Interviewer: The target is thioredoxin from Eubacteriales: MKISVTAKNYPQEVLHSEISVLVEFFAAWCAKCAMMESVVDELSEGYDGKVKICQIDIDKNKALAAEFGVGIVPTFVLFKKGKPVSAAGGILSRKVLEDMIKE

The starting antibody Fv has heavy (HC) and light (LC) chains, each numbered sequentially: VH: QVQLVESGGGVVQPGRSLRLSCAASGFDISFYGMHWVRQAPGKGLEWVAVIQVINNQKYSVDSVKGRFTISRDNSKNTLFLQMNSLRAEDTAVYYCAKLFELDDDEETAPVWGQGTTVTVSS VL: QSVLTQPPSVSAAPGQKVTISCSGSSSNIGDNDVSWYQQLPGTAPKLLIYDDDERPSGIPDRFSGSKSGTSTTLGITGLQTGDEADYYCGTLDSSRNRWVFGGGTKLTVL

Here is the predicted structure of the unmutated complex.
Amino acid sequence: MKISVTAKNYPQEVLHSEISVLVEFFAAWCAKCAMMESVVDELSEGYDGKVKICQIDIDKNKALAAEFGVGIVPTFVLFKKGKPVSAAGGILSRKVLEDMIKE
Amino acid sequence: QVQLVESGGGVVQPGRSLRLSCAASGFDISFYGMHWVRQAPGKGLEWVAVIQVINNQKYSVDSVKGRFTISRDNSKNTLFLQMNSLRAEDTAVYYCAKLFELDDDEETAPVWGQGTTVTVSS
Amino acid sequence: QSVLTQPPSVSAAPGQKVTISCSGSSSNIGDNDVSWYQQLPGTAPKLLIYDDDERPSGIPDRFSGSKSGTSTTLGITGLQTGDEADYYCGTLDSSRNRWVFGGGTKLTVL
Repeated sequence: MKISVTAKNYPQEVLHSEISVLVEFFAAWCAKCAMMESVVDELSEGYDGKVKICQIDIDKNKALAAEFGVGIVPTFVLFKKGKPVSAAGGILSRKVLEDMIKE
Repeated sequence: QVQLVESGGGVVQPGRSLRLSCAASGFDISFYGMHWVRQAPGKGLEWVAVIQVINNQKYSVDSVKGRFTISRDNSKNTLFLQMNSLRAEDTAVYYCAKLFELDDDEETAPVWGQGTTVTVSS
Repeated sequence: QSVLTQPPSVSAAPGQKVTISCSGSSSNIGDNDVSWYQQLPGTAPKLLIYDDDERPSGIPDRFSGSKSGTSTTLGITGLQTGDEADYYCGTLDSSRNRWVFGGGTKLTVL
């Protein structure tokens, strides 16, 4: 299940999550984000209960995007215990995203 | 508790270099945008530079571009400001800060250090 | 030149109330949460208000923040001589990809 995240729910969904969180920073106008949708959906199904999948709209959450320095979309950040431990941007293969999750 | 402690300030001649350090405790600096803010004698606060979470993206105020470089060593939980080609107008107290904040979450509230003084005089 | 505009000074007697204004634009105060900082003479800035109107632990409720549109206000009631300080507003400016501060307001308690 993919979760939409804003500044209001970021603490409970990301910062205080009991499991790892893969966050996608995206924009509605982003064609590359649309291309990644099927891979993200497959991961959300395959890692259900093991990794939380969250999405942050950079246009609706400018302060969060600026704090993280999101320069391109999509950008993926893995959080463990509320801490960002790795990041990668652009079109990523399923294997690259899985390697991030397993780190 | 959350704490930031700056060091490395001093009195130097124009054209010289200094490296400021900021040691953090109580939180991990790699997870936040970290900032330097300065205050010239008798003046207000001026934002200087940021190093951001993703890929250590960096921005700085125009007056220091090409001269100052922000960096960090995450293994030592320490932020740096390399200041080259110092000018008299760079004379200030330099603070490191975590400026990011979230609704209703004091854990993410801004934190400032006590500052370190840089004096550039001939 | 400060991006955010504050009055250079305000004053009031002990026990009275003051407000300190901070004006900006849609890309800073309008879009982003505002913090207020107190700076006592010779000390580092101290967080007074975050998230427009929240107080950190240890800040008394006589300090308050509010925001309307692109302006924000710090309120201080029950003034004490120890409140004599410089006060700054600060926030992210989305159009400049940087943090911006007001020029500061000197509070004198007479």

Designer: Every structure and binding outcome here is computed rather than measured.

Interviewer: The first round is HC G33A's bulkier cousin at a glycine in CDR-H1, namely HC G33L. The glycine's backbone hydrogen-bonds to target Glu67. Will leucine let the binder engage the target more strongly?

Designer: No, less strongly, by prediction. The variant cannot be placed on the target reliably, possibly because leucine needs more room than this close approach allows. The starting sequence remains the working design.

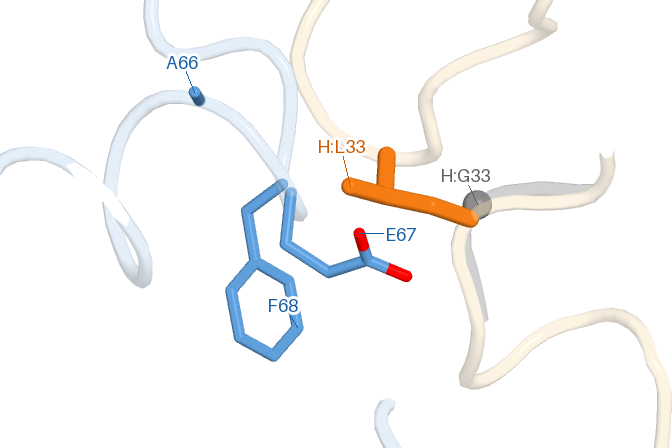
HC G33L is overlaid on the earlier pose near target Ala66, Glu67 and Phe68, with the old residue gray, the new orange and the target blue. These views use one predicted model apiece and draw its polar contacts as dashes; the text counts only contacts that most of the models share.

Interviewer: HC Gln57, in CDR-H2, has no consistent target contact. Does Q57T undermine what the working design does well?

Designer: No, it is predicted to keep pace. Threonine grazes target Gly69, and HC Phe31 gains contact with target Leu15. Neither seems to add much, so glutamine stays.

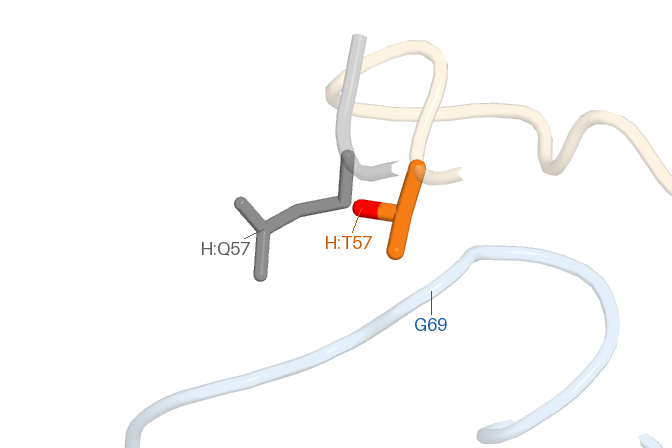
HC Q57T is shown beside target Gly69.

Interviewer: This round pairs HC Q52R and I54E in CDR-H2. Gln52 hydrogen-bonds to the backbone of target Ala66 and touches Gly69. Ile54 shares a backbone hydrogen bond with target Phe68 and rests against it and Val77. Is the pair beneficial, detrimental or neutral?

Designer: Neutral, as modelled. Both hydrogen bonds survive, while arginine adds packing against target Ala66 and glutamate loses target Val77. A gain may offset a loss, but the effects cannot be separated. Neither mutation is kept.

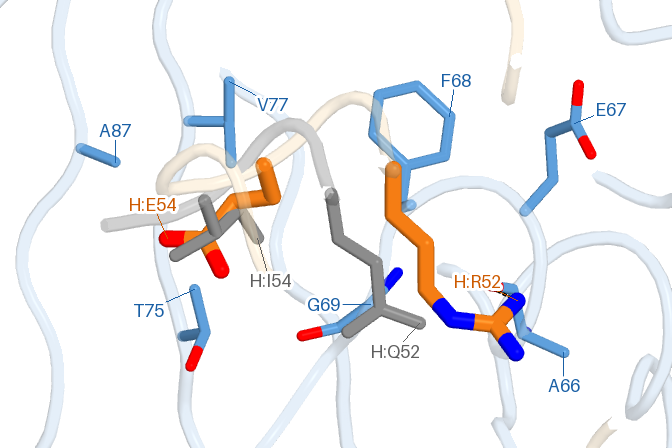
HC Q52R and I54E appear with target Ala66, Phe68, Gly69 and Val77.

Interviewer: How would you describe the impact of HC I54N alone, replacing that isoleucine against target Phe68 and Val77?

Designer: Negative, most likely, and the prediction gives no dependable arrangement of the complex. A polar amide probably suits this hydrophobic patch poorly, so isoleucine stays.

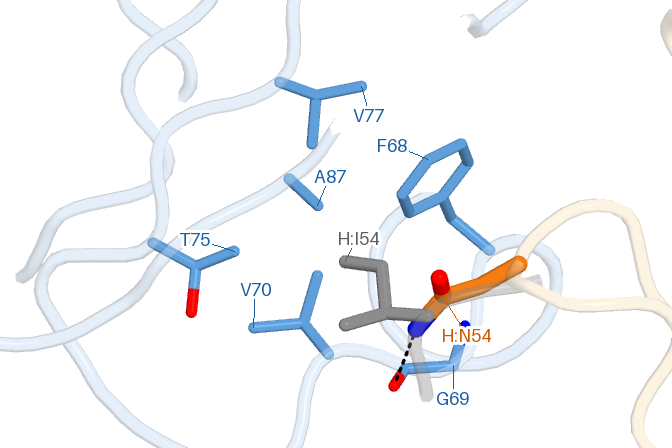
HC I54N is shown near target Phe68, Val70 and Val77.

Interviewer: Back at HC Gln57, which lacks a steady partner, will Q57Y make the binder engage more strongly?

Designer: No, predicted binding weakens, and the mutation is dropped. The ring may be harder to accommodate than glutamine or threonine, but there are no reliable contacts to explain the result.

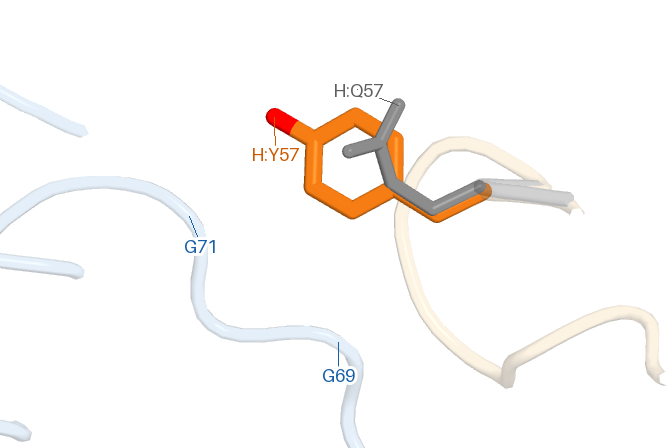
HC Q57Y is overlaid on the earlier pose beside target Gly69 and Gly71.

Interviewer: HC Phe100, in CDR-H3, lies against target Leu64 and Glu67. Does F100N undermine the working design?

Designer: Yes, the prediction says it does, and the binder's placement becomes uncertain. Asparagine presumably cannot cover the target helix as a broad aromatic ring does. Phenylalanine stays.

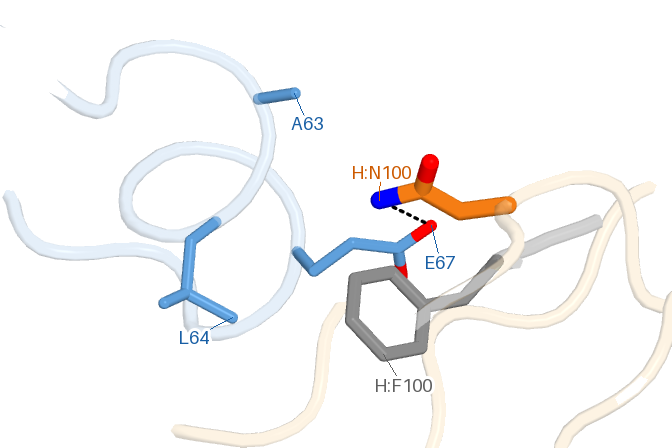
HC F100N appears with target Ala63, Leu64 and Glu67.

Interviewer: HC Phe31, in CDR-H1, touches target Lys83 and Pro84. Which label fits F31Q: beneficial, detrimental or neutral?

Designer: Beneficial, with a large predicted gain. Glutamine fits against target Leu15 and Gly82 and hydrogen-bonds to the Gly82 backbone, while HC Gln52 picks up target Glu67. The likely reason is that exposed loop backbone offers a polar partner that phenylalanine cannot use. F31Q enters the working design.

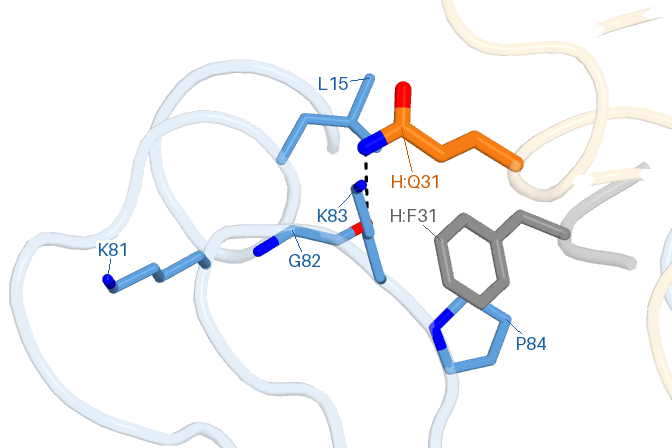
HC F31Q is shown with target Leu15, Gly82, Lys83 and Pro84.

Interviewer: HC Gly33 holds target Glu67 through its backbone. What impact does G33A have on binding?

Designer: Positive, according to the prediction. Alanine keeps the hydrogen bond and adds packing against target Glu67, although HC Gln52 loses that residue and HC Leu102 loses target Ala7. There appears to be space for a methyl group but not for leucine. G33A is carried forward.

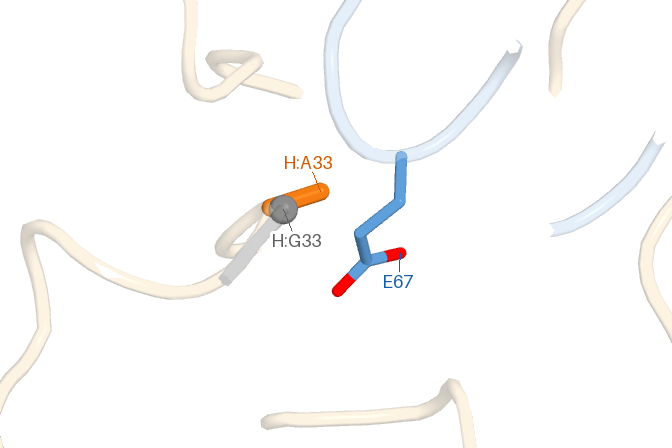
HC G33A sits beside target Glu67.

Interviewer: This round combines HC Q52R with HC E101P in CDR-H3. Gln52 still contacts target Ala66 and Gly69, while Glu101 has no lasting partner. Will the binder engage more strongly?

Designer: Yes, more strongly in the model, and both are kept. Arginine retains the hydrogen bond to target Ala66 and lies along Glu67, Phe68 and Gly69. HC Gln57 now meets target Gly69, and HC Leu102 regains target Ala7. Proline makes no steady contact but might stiffen its loop. The credit belongs to the pair.

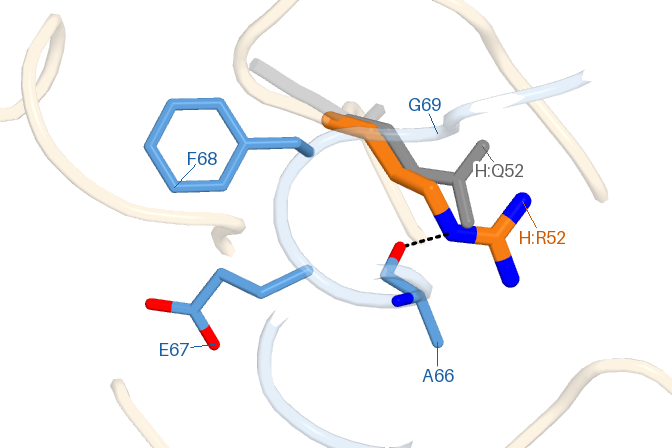
HC Q52R is shown along target Ala66, Glu67, Phe68 and Gly69.

Interviewer: HC Asp103, in CDR-H3, only brushes target Lys8 and Pro11. Does D103Y undermine the working design?

Designer: No, predicted binding holds level. Tyrosine merely skims target Lys8, which suggests the position is too peripheral for a ring to help. Aspartate stays.

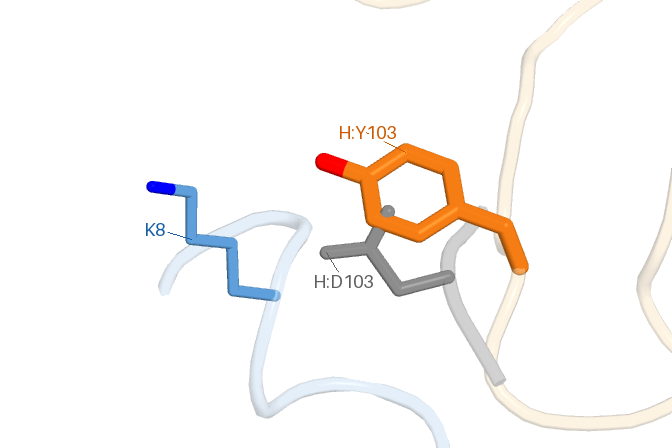
HC D103Y appears near target Lys8.

Interviewer: HC Asp28, in CDR-H1, rests against target Lys83 and forms a salt bridge with it. Is D28E beneficial, detrimental or neutral?

Designer: Neutral, by prediction. Glutamate preserves both interactions, though HC Leu102 loses target Pro11. The flexible lysine can probably reach either acid. The mutation is not kept.

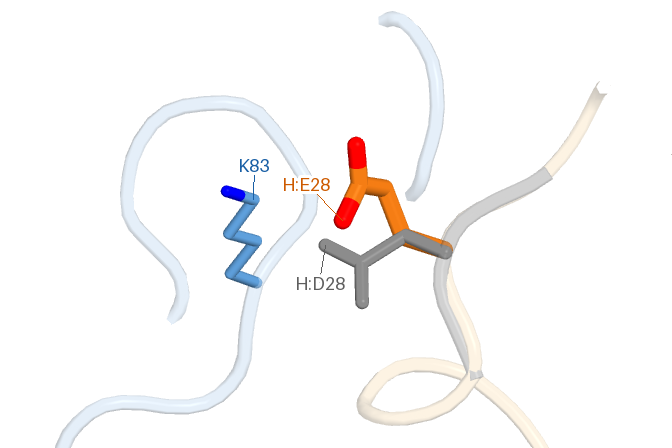
HC D28E is shown with target Lys83.

Interviewer: What about HC D28Y together with HC R52V? Asp28 has that salt bridge, and Arg52 hydrogen-bonds to target Ala66 and covers Glu67 through Gly69. How would you describe the impact?

Designer: Negligible, most likely, going by the model. Tyrosine touches target Lys83 without a salt bridge, and valine keeps only target Phe68 and Gly69. HC Ile54 gains target Ala87. Nonpolar packing may compensate for the lost polar bonds, but the working design is unchanged.

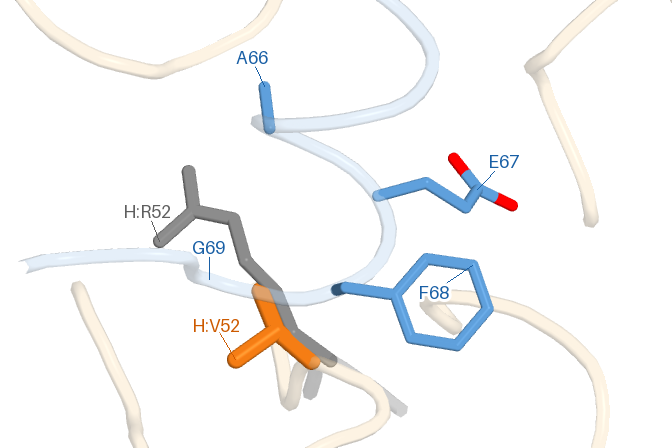
HC R52V appears beside target Ala66, Glu67, Phe68 and Gly69.

Interviewer: HC Ile54 still sits against target Phe68 and Val77. Will I54W strengthen engagement?

Designer: No, it is expected to weaken it. Tryptophan keeps the backbone bond and packing with target Phe68 but trades Val77 for Ala87. Fit seems to matter here as well as hydrophobicity, and isoleucine stays.

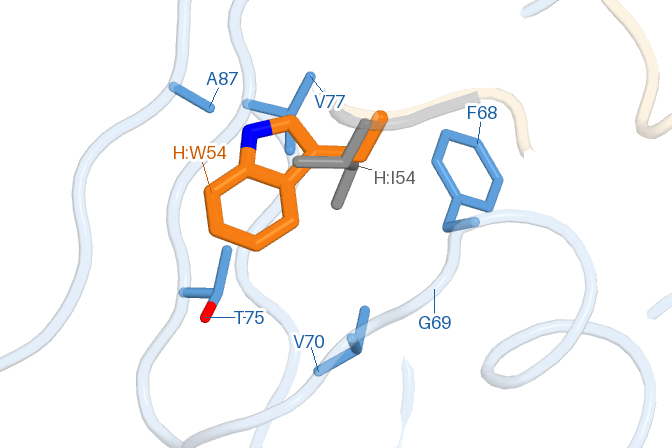
HC I54W is shown among target Phe68, Val77 and Ala87.

Interviewer: LC Asp31, in CDR-L1, forms a salt bridge with target Lys62. Does D31Y undermine the working design?

Designer: Yes, computed binding falls. Tyrosine leans on the lysine but cannot pair with its charge, which is the probable cost. HC Arg52 also loses target Phe68, while HC Ile54 gains target Ala87. Aspartate is retained.

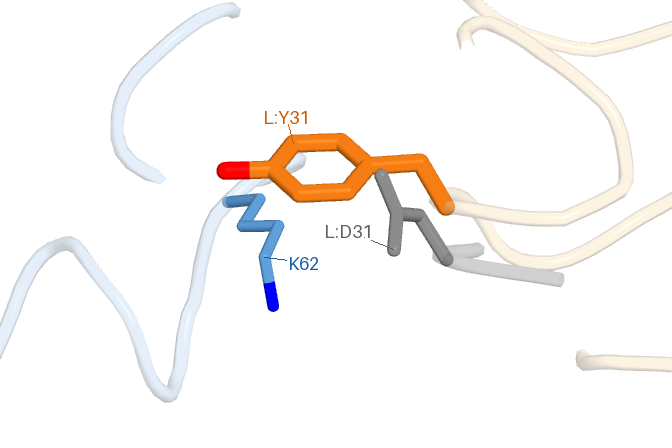
LC D31Y sits beside target Lys62.

Interviewer: This round joins HC V53W in CDR-H2 with LC L92D in CDR-L3. Val53 shares a backbone hydrogen bond with target Glu67 and nestles against it, Phe68 and Pro84. Leu92 covers target Ala63 and Ala66. Beneficial, detrimental or neutral?

Designer: Detrimental, with a large predicted loss. Tryptophan leaves target Glu67 and Phe68 for Val77 and Pro84 through Ala87, and aspartate hardly reaches target Ala66. HC Arg52 loses target Glu67 and Phe68, and HC Ile54 loses target Val77, though HC Asp103 gains target Pro11. Bulk may displace CDR-H2, and a charge may suit the alanines poorly, but neither effect is isolated. Both mutations are dropped.

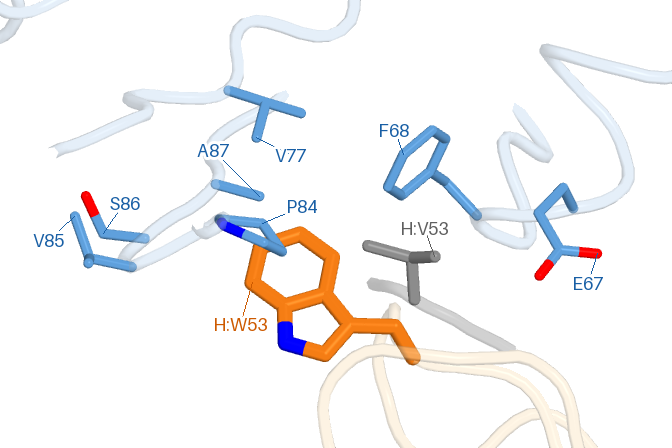
HC V53W appears with target Glu67, Phe68, Val77 and Pro84 through Ala87.

Interviewer: HC Phe100 now touches target Ala7, Ala63, Leu64 and Glu67. What is the impact of F100Y?

Designer: Probably negligible, as predicted. Tyrosine keeps those contacts except Ala7, while HC Val53 loses packing against target Glu67 and HC Leu102 loses target Pro11. Given the asparagine result, the ring seems to be what counts. Phenylalanine stays.

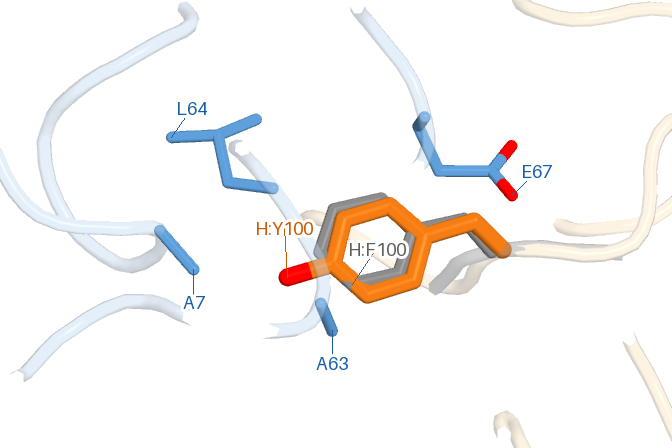
HC F100Y is shown with target Ala7, Ala63, Leu64 and Glu67.

Interviewer: HC Leu102, in CDR-H3, contacts target Ala7, Tyr10 and Pro11. Will L102Y let the binder engage more strongly?

Designer: Yes, more strongly, by prediction. Tyrosine keeps those partners and also reaches target Leu64, so the larger side chain plausibly helps by spanning neighbouring helices. It joins the working design.

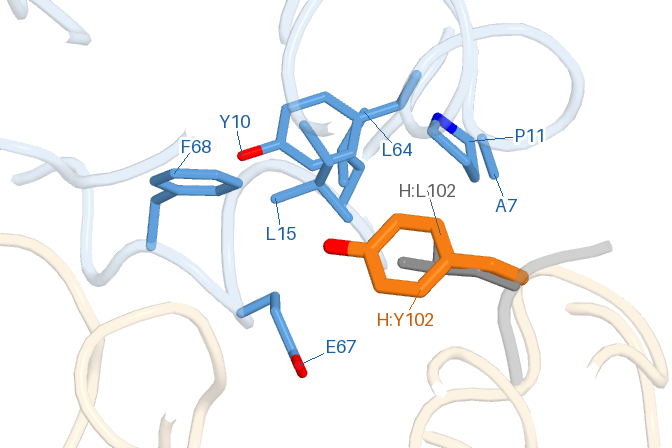
HC L102Y appears among target Ala7, Tyr10, Pro11 and Leu64.

Interviewer: Which design comes out best overall?

Designer: The one carrying HC F31Q, G33A, Q52R, E101P and L102Y, with the LC unchanged. Its interface is modelled with confidence, and it is predicted to bind far better than the start: VH: QVQLVESGGGVVQPGRSLRLSCAASGFDISQYAMHWVRQAPGKGLEWVAVIRVINNQKYSVDSVKGRFTISRDNSKNTLFLQMNSLRAEDTAVYYCAKLFPYDDDEETAPVWGQGTTVTVSS VL: QSVLTQPPSVSAAPGQKVTISCSGSSSNIGDNDVSWYQQLPGTAPKLLIYDDDERPSGIPDRFSGSKSGTSTTLGITGLQTGDEADYYCGTLDSSRNRWVFGGGTKLTVL

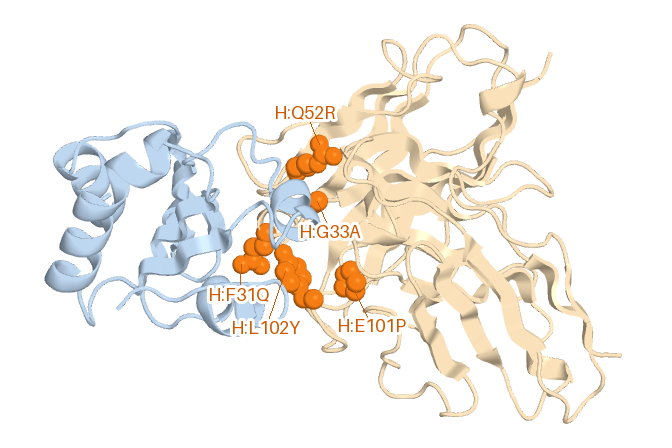
The whole final complex shows the target in pale blue, the binder in pale orange and the side chains that differ from the start as orange spheres.

Interviewer: What does this target want from a binder?

Designer: The predictions favor a close fit around target Ala66 through Gly69, where HC positions 52 to 54 hydrogen-bond to the backbone. Compact hydrophobic side chains suit HC 53 and 54, and alanine suits HC 33, against target Glu67. Arginine at HC 52 is favored together with proline at HC 101, though neither is shown to be essential.

Around that centre, they favor glutamine at HC 31 to bond with target Gly82, aromatic rings at HC 100 and 102 to cover the helices, and an acid at LC 31 facing target Lys62. HC 28 and 103 tolerate the substitutions tried.

They argue against bulk at HC 33, 54 and 57, asparagine at HC 54 or 100, removing the charge at LC 31, and combining tryptophan at HC 53 with aspartate at LC 92.